The target is a condensation domain-containing protein from Paenibacillus.

Target sequence: MEPESGAYFQQASFDQKGSFDVEIFRKSLDVLTQRHEALRTNFHMFETGHSQEPLQIVFRRKDSDLSFQDIREMQEAEQQAYIQAFKQEDQARGFNLGTDALMRVQVLQTHEETYHLVWSFHHIVMDGWCLSLVTGEVFGTYFALLEQKQPELAAITPYGQYIEWLERQDERA

Starting minibinder sequence: MIVILSEKNMEKLMKIKDEFAEGPSEEEMVERIRNSPSIWELLYDEDMSEEEKEEFRRRNSIGLASWLIFLLKEELNQ

Backbone model:
């Protein structure tokens, strides 16, 4: 089915400066998750006779995978070491395609108005759109919700086309 | 194979996991799951006709049974 998650694991990180409302950000991630079936999907390989077949399990609703940790009381050098270890452990854990949300966002507050975001995902959910489109949608929705407005969102490409692509990749292996 | 599930029933499914996890072999566990009405009621989509339910079971019984066994194993490893 899939190569090991490390081969298709992607992680990006950046600082968000200024005030940041984690609960509104969670709501924005939830909006993204409900719009995109890929973010509500798990995958399982099973055997039939002498072959293996993929099963895609699409959930109608799922909560987004967002975590928050306040590390402001750590000293600067300790923060940097913690963040590096945190990112390494996140990469080593990867994604269990059968059980995990295949995108997660982890927020570390380092200063009063500085938040370090670690955005991790499996390539299977991002083939067909890129991180910049995802972050654009999430932050666009976030700022709209902050102002109690409706977010302006583009039409969504049907997810089934990506699953067909995945099956073709397994067949070539 | 693609199946669409309501997450709301997953908690109920895990509470009755004895019905799909009992047995000495994977083949026996698959057969028990395939023949459990209570498990299938948690897996049907809304508004399925009886004919649609029969076809859903026919197409997905092996894969869904395997997946449920996998979930049980993951639960026990936690």
């Amino acid at each position: 089915m899939e190569p090991e998650s490390g081969a298709y694991f992607q992680q990006a990180s950046f600082d968000q400066k200024g005030s940041f409302d984690v609960e509104i950000f969670r709501k924005s991630l939830d909006v993204l998750t409900q719009r995109h079936e890929a973010l509500r999907t798990n995958f399982h390989m099973f055997e039939t006779g002498h072959s293996q077949e993929p099963l895609q399990i699409v959930f109608r609703r799922k909560d987004s995978d967002l975590s928050f940790q306040d590390i402001r009381e750590m000293q600067e050098a300790e923060q940097q070491a913690y963040i590096q270890a945190f990112k390494q452990e996140d990469q080593a854990r990867g994604f269990n395609l059968g059980t995990d949300a295949l995108m997660r966002v982890q927020v570390l507050q380092t200063h009063e108005e500085t938040y370090h975001l670690v955005w991790s995902f499996h390539h299977i959910v991002m083939d067909g759109w890129c991180l910049s489109l995802v972050t654009g949608e999430v932050f666009g929705t976030y700022f709209a919700l902050l102002e109690q407005k409706q977010p302006e969102l583009a039409a969504i490409t049907p997810y089934g086309q990506y699953i067909e692509w995945l099956e073709r990749q397994d067949e070539r292996a | 194979m693609i199946v669409i599930l309501s997450e709301k029933n997953m908690e109920k499914l895990m509470k009755i996991k004895d019905e799909f996890a009992e047995g000495p072999s994977e083949e026996e566990m698959v057969e028990r799951i395939r023949n459990s009405p209570s498990i299938w009621e948690l897996l049907y989509d809304e508004d399925m006709s009886e004919e649609e339910k029969e076809e859903f079971r026919r197409r997905n019984s092996i894969g869904l049974a395997s997946w449920l066994i996998f979930l049980l194993k993951e639960e026990l490893n936690q």

All structures and binding outcomes described here are computational predictions, not measurements.

## Mutant 1: I2M, D45A, L64N, W67Y

In the starting binder, Ile2 rests on target Gln56, Asp45 forms a salt bridge with target Arg60, Leu64 grazes target Leu55, and Trp67 lies against target His44, Leu55, Ile57 and Phe59. Swapping all four is predicted to be severely damaging. The mutant cannot be placed reliably on the target; shrinking the large tryptophan ring is a plausible cause, but no swap is isolated.

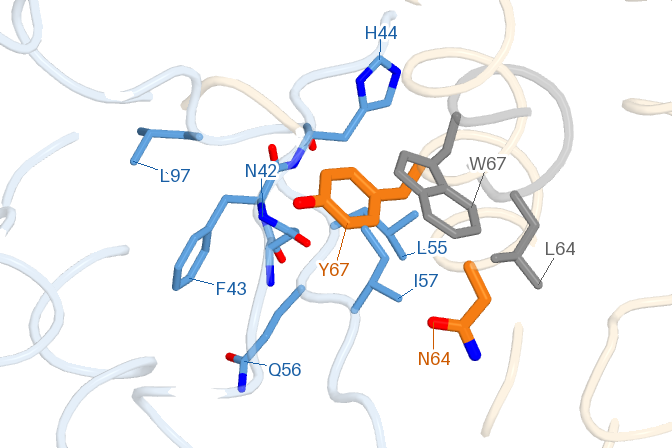
W67Y and L64N, overlaid on the earlier pose near target His44, Leu55 and Ile57, with old side chains gray, new ones orange and target residues blue. In every panel, a dashed line is a polar contact in that particular model; the description keeps to bonds found in a majority of the models.

## Mutant 2: S66A

Binder Ser66 hydrogen-bonds to target His44. Alanine, which lacks only the hydroxyl, is predicted to be highly damaging. No dependable binding mode remains, suggesting that this small polar contact helps position the binder's fourth helix.

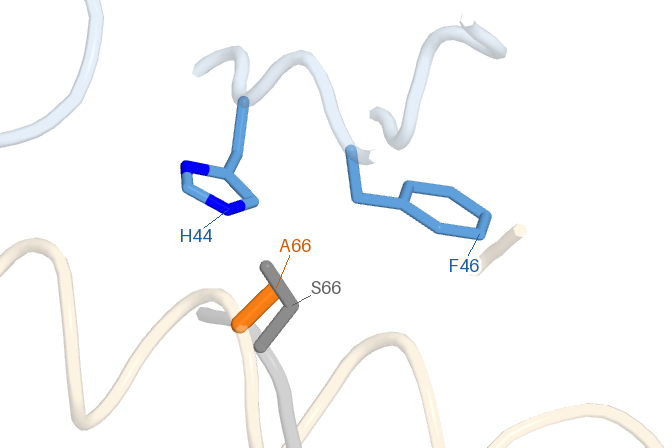
S66A, overlaid on the earlier pose beside target His44 and Phe46.

## Mutant 3: W67N

This swap alters only binder Trp67, which spans target His44, Leu55, Ile57 and Phe59. The prediction is strongly damaging, and the binder's placement becomes uncertain. A short polar amide probably cannot cover this largely hydrophobic patch as the indole ring does.

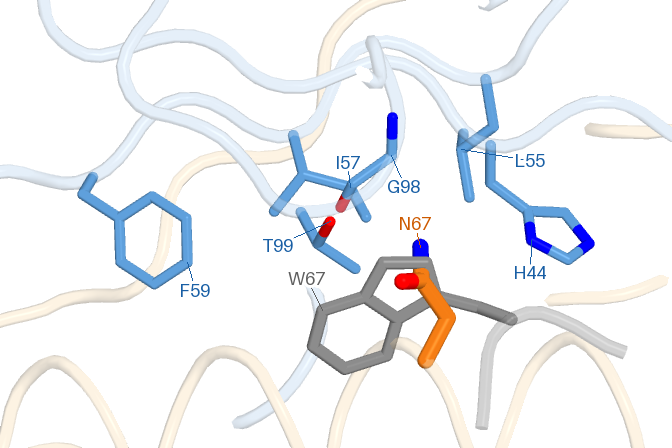
W67N, with target His44, Leu55, Ile57 and Phe59.

## Mutant 4: N60I

Asn60, in the binder's fourth helix, has no consistent target partner. Isoleucine here is predicted to be advantageous, and this mutant becomes the baseline for subsequent swaps. Ile60 only brushes target Leu55, but elsewhere binder Arg59 gains a salt bridge to target Glu53, while binder Ile62 and Phe70 reach target Thr48 and Asn96, respectively. The benefit may therefore be indirect, arising from how the helix sits.

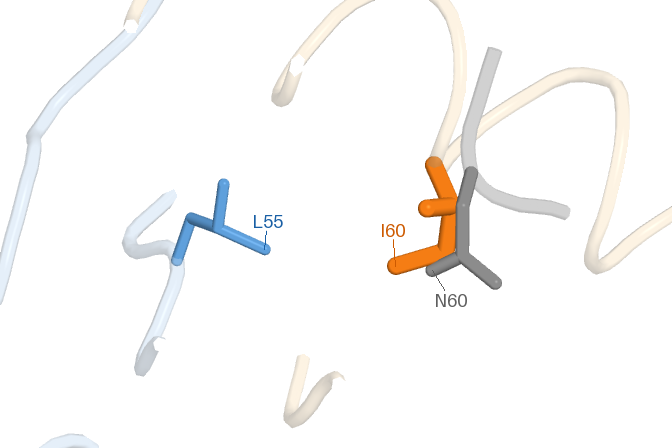
N60I, with target Leu55.

## Mutant 5: I4W, F70Q

Binder Ile4 lies against target Arg60, and binder Phe70 covers target His44, Asn96, Gly98 and Thr99. The paired swaps are predicted to be tolerated, with no clear gain, and are not retained. Trp4 touches target Val58 as well as Arg60, while Gln70 hydrogen-bonds to target His44 and Asn96. Polar bonds may substitute for aromatic packing at position 70, although the two swaps could also offset each other.

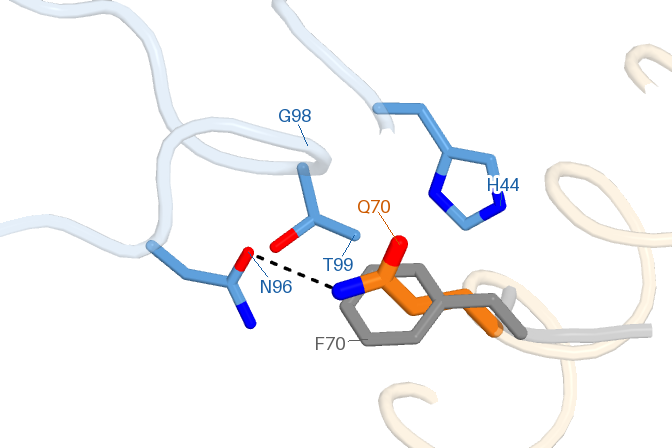
F70Q, with target His44, Asn96, Gly98 and Thr99.

## Mutant 6: I2M, E74D

In the baseline, binder Ile2 contacts target Gln56 and Gln161, while binder Glu74 hydrogen-bonds to target Asn96 and leans on Thr99. Together the swaps are predicted to be advantageous, and both are carried forward. Met2 lies across target Gln56 and Val58, and the shorter Asp74 keeps the Thr99 contact without the hydrogen bond. Flexible methionine may suit the nonpolar valine, but its contribution cannot be separated from that of Asp74.

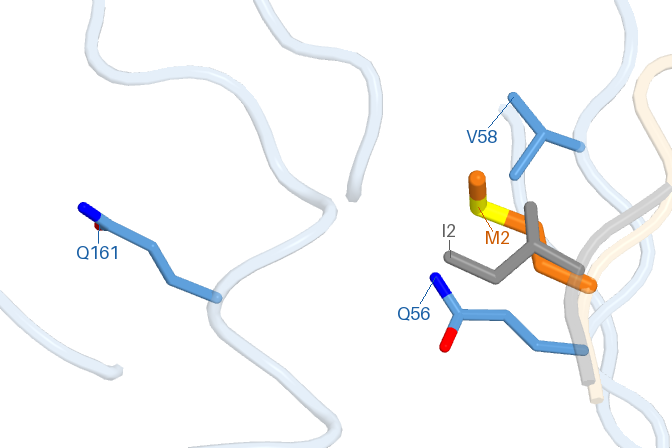
I2M, with target Gln56, Val58 and Gln161.

## Mutant 7: R59E

Binder Arg59 pairs with the carboxylate of target Glu53. Reversing its charge is predicted to be damaging. Glu59 loses the salt bridge and merely skims target Phe46, and a new bridge between binder Glu7 and target Arg61 does not compensate. The likely cost is the exchange of attraction for repulsion near Glu53.

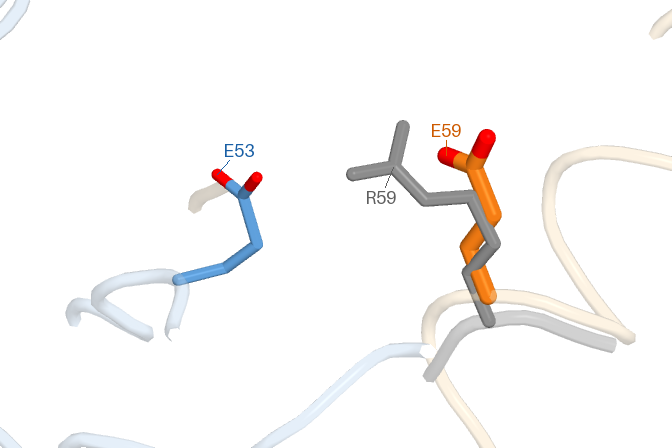
R59E, with target Glu53.

## Mutant 8: S66L

Binder Ser66 now engages target His44 through both backbone and side-chain hydrogen bonds. With leucine in its place, the predicted effect is severely damaging. Leu66 rests on target Phe46 but makes neither bond. Since small alanine and bulky leucine both fare poorly, the missing hydroxyl is a likelier explanation than size alone.

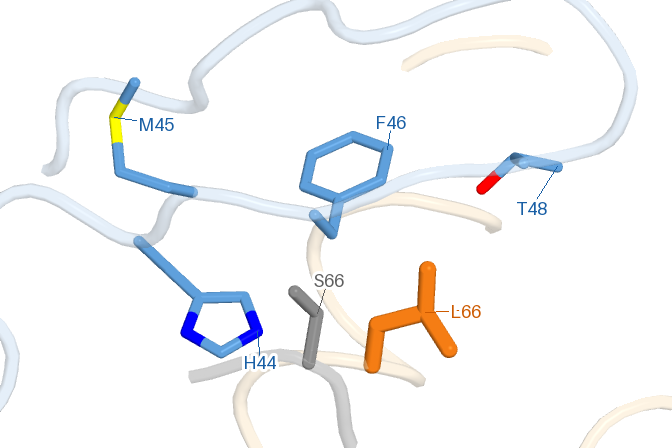
S66L, with target His44, Met45, Phe46 and Thr48.

## Mutant 9: G63Y, L64W, W67I, L71Q

Binder Gly63 lightly touches target His44, Phe46 and Leu55, and binder Leu64 grazes that same leucine. Binder Trp67 covers target His44, Ile57 and Phe59 and hydrogen-bonds to the Gly98 backbone, while binder Leu71 meets target Thr99. The combined swaps are predicted to be highly damaging, leaving no trustworthy arrangement of the complex. Crowding at positions 63 and 64 and loss of the indole could each contribute.

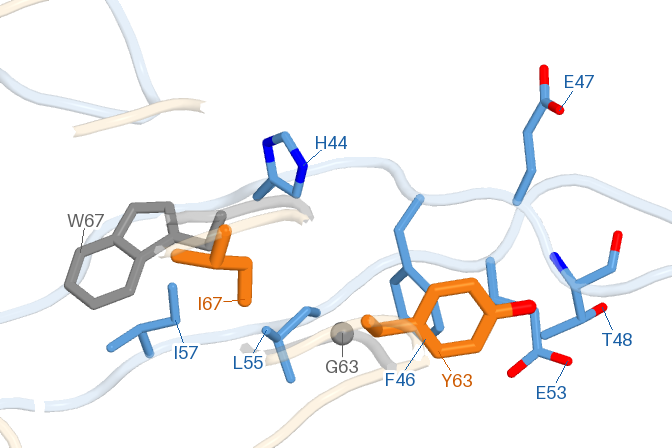
W67I and G63Y, overlaid on the earlier pose near target His44, Phe46, Leu55 and Ile57.

## Mutant 10: L5F, I60W, G63W, W67Y

Binder Leu5 contacts target Ile57 and pairs its backbone with target Val58 and Arg60. Binder Ile60 and Gly63 both skim target Leu55, and binder Trp67 occupies the patch around target Ile57. This set of aromatic swaps is predicted to be strongly damaging, so the baseline stands. Without a reliable model of the complex, the cause is uncertain, though added bulk may hold the binder away from the target's strands.

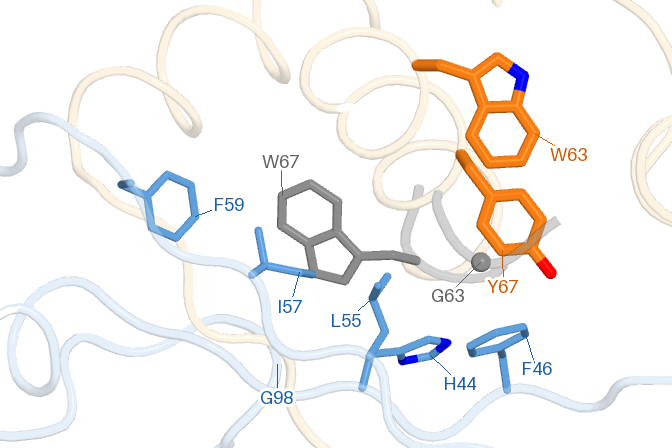
W67Y and G63W, overlaid on the earlier pose near target His44, Phe46, Leu55, Ile57 and Phe59.

## Mutant 11: S36I, L42Y, F56R, F70E

Binder Ser36, Leu42 and Phe56 make no persistent target contact, whereas Phe70 lies on target His44, Asn96, Gly98 and Thr99. The four swaps are predicted to be advantageous and all enter the baseline. Glu70 retains only the His44 contact, Tyr42 brushes target Arg60, and binder Ile36 and Arg56 remain unengaged. Elsewhere, binder Val3 and Leu64 settle against target Leu55, and binder Glu7 forms a salt bridge with target Arg61. A subtle repositioning may underlie the gain, which cannot be assigned to one swap.

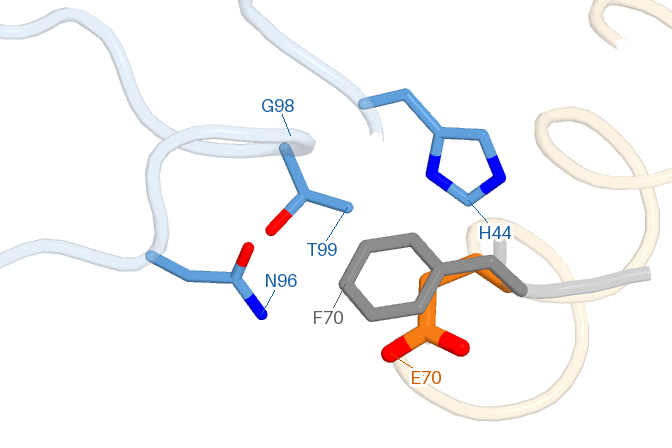
F70E, with target His44, Asn96, Gly98 and Thr99.

## Mutant 12: G63Q

Binder Gly63 makes only glancing contact with target His44, Phe46 and Leu55. Giving it a glutamine side chain is predicted to be damaging. Gln63 presses against Phe46 and Leu55, and binder Glu70 gains hydrogen bonds to target His44 and Asn96, so the contacts alone do not explain the decline. A polar side chain may be costly in this close, nonpolar space.

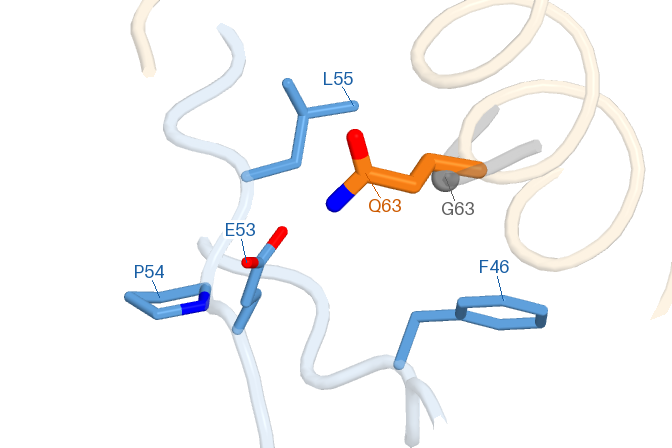
G63Q, with target Phe46, Glu53, Pro54 and Leu55.

## Mutant 13: V3I, R59K

Binder Val3 sits against target Leu55 and Ile57, with backbone hydrogen bonds to target Gln56 and Val58, and binder Arg59 bridges to target Glu53. The swaps are predicted to be tolerated, changing little, and the baseline is kept. Ile3 and Lys59 preserve these interactions, which suggests that branched hydrophobic character and positive charge matter more than the exact residues.

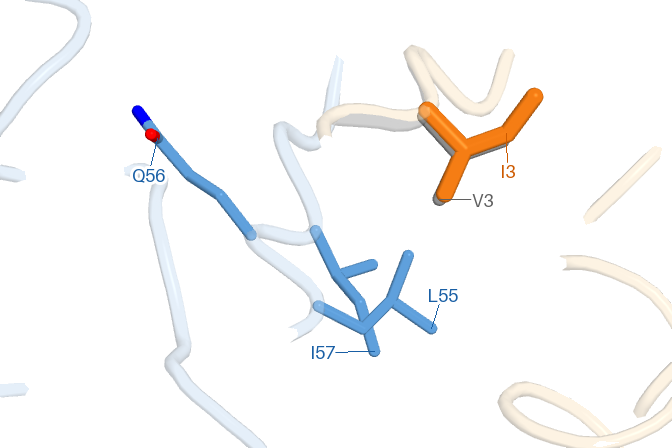
V3I, with the old binder overlaid on the new pose beside target Leu55, Gln56 and Ile57.

## Mutant 14: M1L, I4E, G63V, E70H

Binder Met1 touches target Phe46 and shares a backbone hydrogen bond with target Gln56. Binder Ile4 and Glu70 contact target Arg60 and His44, respectively, and binder Gly63 lies just within reach of target His44, Phe46 and Leu55. Changing all four is predicted to be severely damaging, and no convincing docked structure emerges. Valine at position 63 is a reasonable suspect given G63Q, but the other swaps may share responsibility.

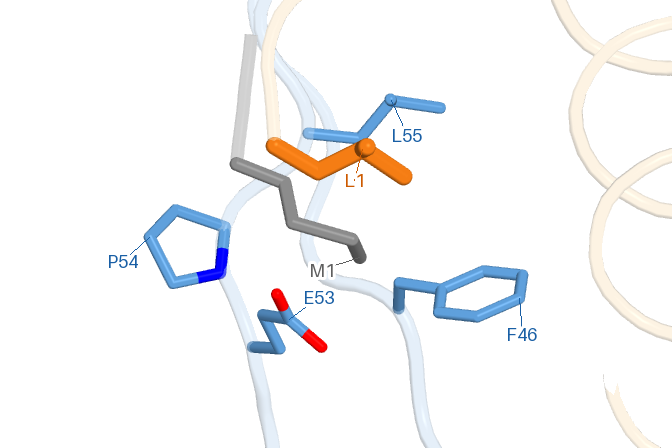
M1L, with target Phe46, Glu53, Pro54 and Leu55.

## Mutant 15: D74I

Binder Asp74 rests against target Thr99. Isoleucine is predicted to be tolerated, with an essentially neutral effect, and is not adopted. Ile74 makes the same contact, implying that this site does not depend on a negative charge.

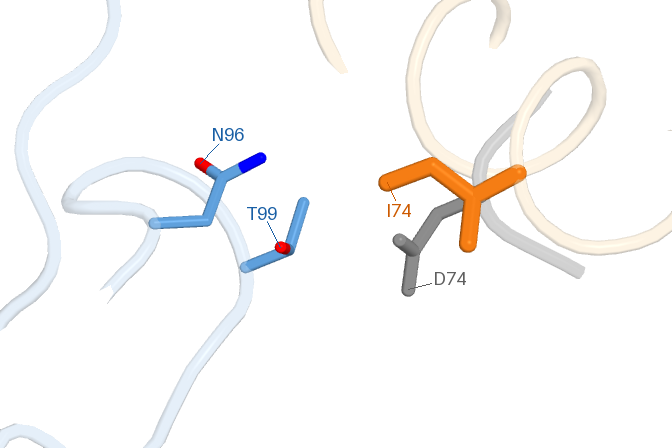
D74I, with target Asn96 and Thr99.

## Mutant 16: E26R, L71I

Glu26, in the binder's second helix, has no regular target contact, while binder Leu71 meets target Thr99. In the prediction the pair is tolerated without improving on the baseline, which stays in place. Arg26 remains unengaged, Ile71 scarcely reaches Thr99, and binder Asp74 loses its contact there. Packing around target Thr99 thus appears to contribute little.

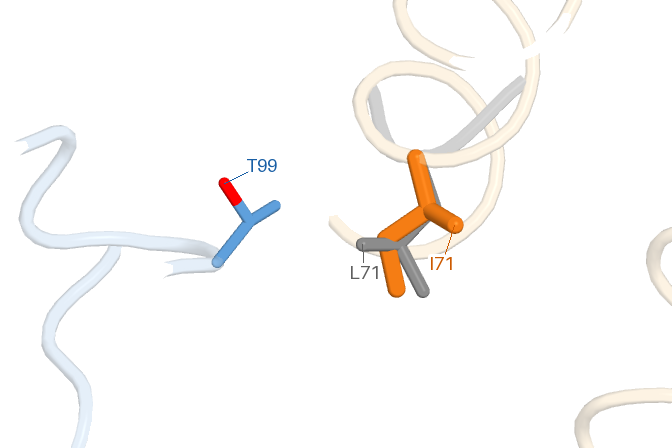
L71I, with the old binder overlaid on the new pose beside target Thr99.

## The final design and the target's preferences

The best design overall is mutant 11, which carries I2M, S36I, L42Y, F56R, N60I, F70E and E74D. Its interface is modelled with confidence, and it is predicted to be far better than the starting binder.

Final sequence: MMVILSEKNMEKLMKIKDEFAEGPSEEEMVERIRNIPSIWEYLYDEDMSEEEKEERRRRISIGLASWLIELLKDELNQ

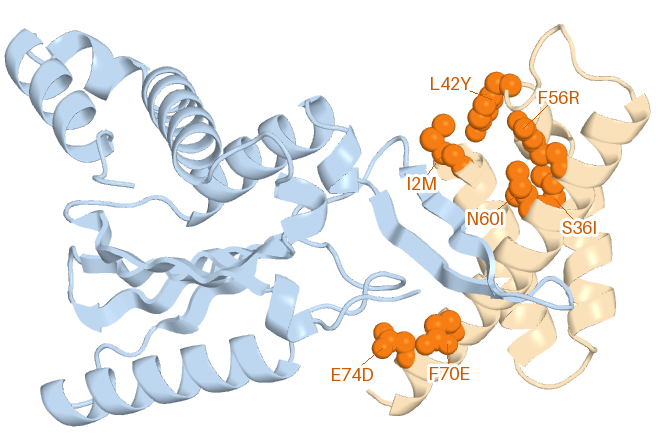
The final complex, with the target pale blue, the binder pale orange and side chains that differ from the start shown as orange spheres.

The predictions favor a binder that pairs its first strand with the target's backbone at Gln56, Val58 and Arg60 and lays a helix across the adjoining surface. On that strand, hydrophobic residues at binder positions 1, 3 and 5 meet target Phe46, Leu55 and Ile57. On the helix, the clearest preferences are for serine at 66, bonding to target His44, and tryptophan at 67, covering target His44, Ile57 and Phe59. Glycine is favored at 63, and arginine or lysine at 59 opposite target Glu53. Isoleucine improves on asparagine at 60, while positions 70, 71 and 74 accept some variation.

The changes to avoid, according to these predictions, are removing the hydroxyl at binder position 66, replacing the indole at 67, adding bulk at 63 and placing a negative charge at 59.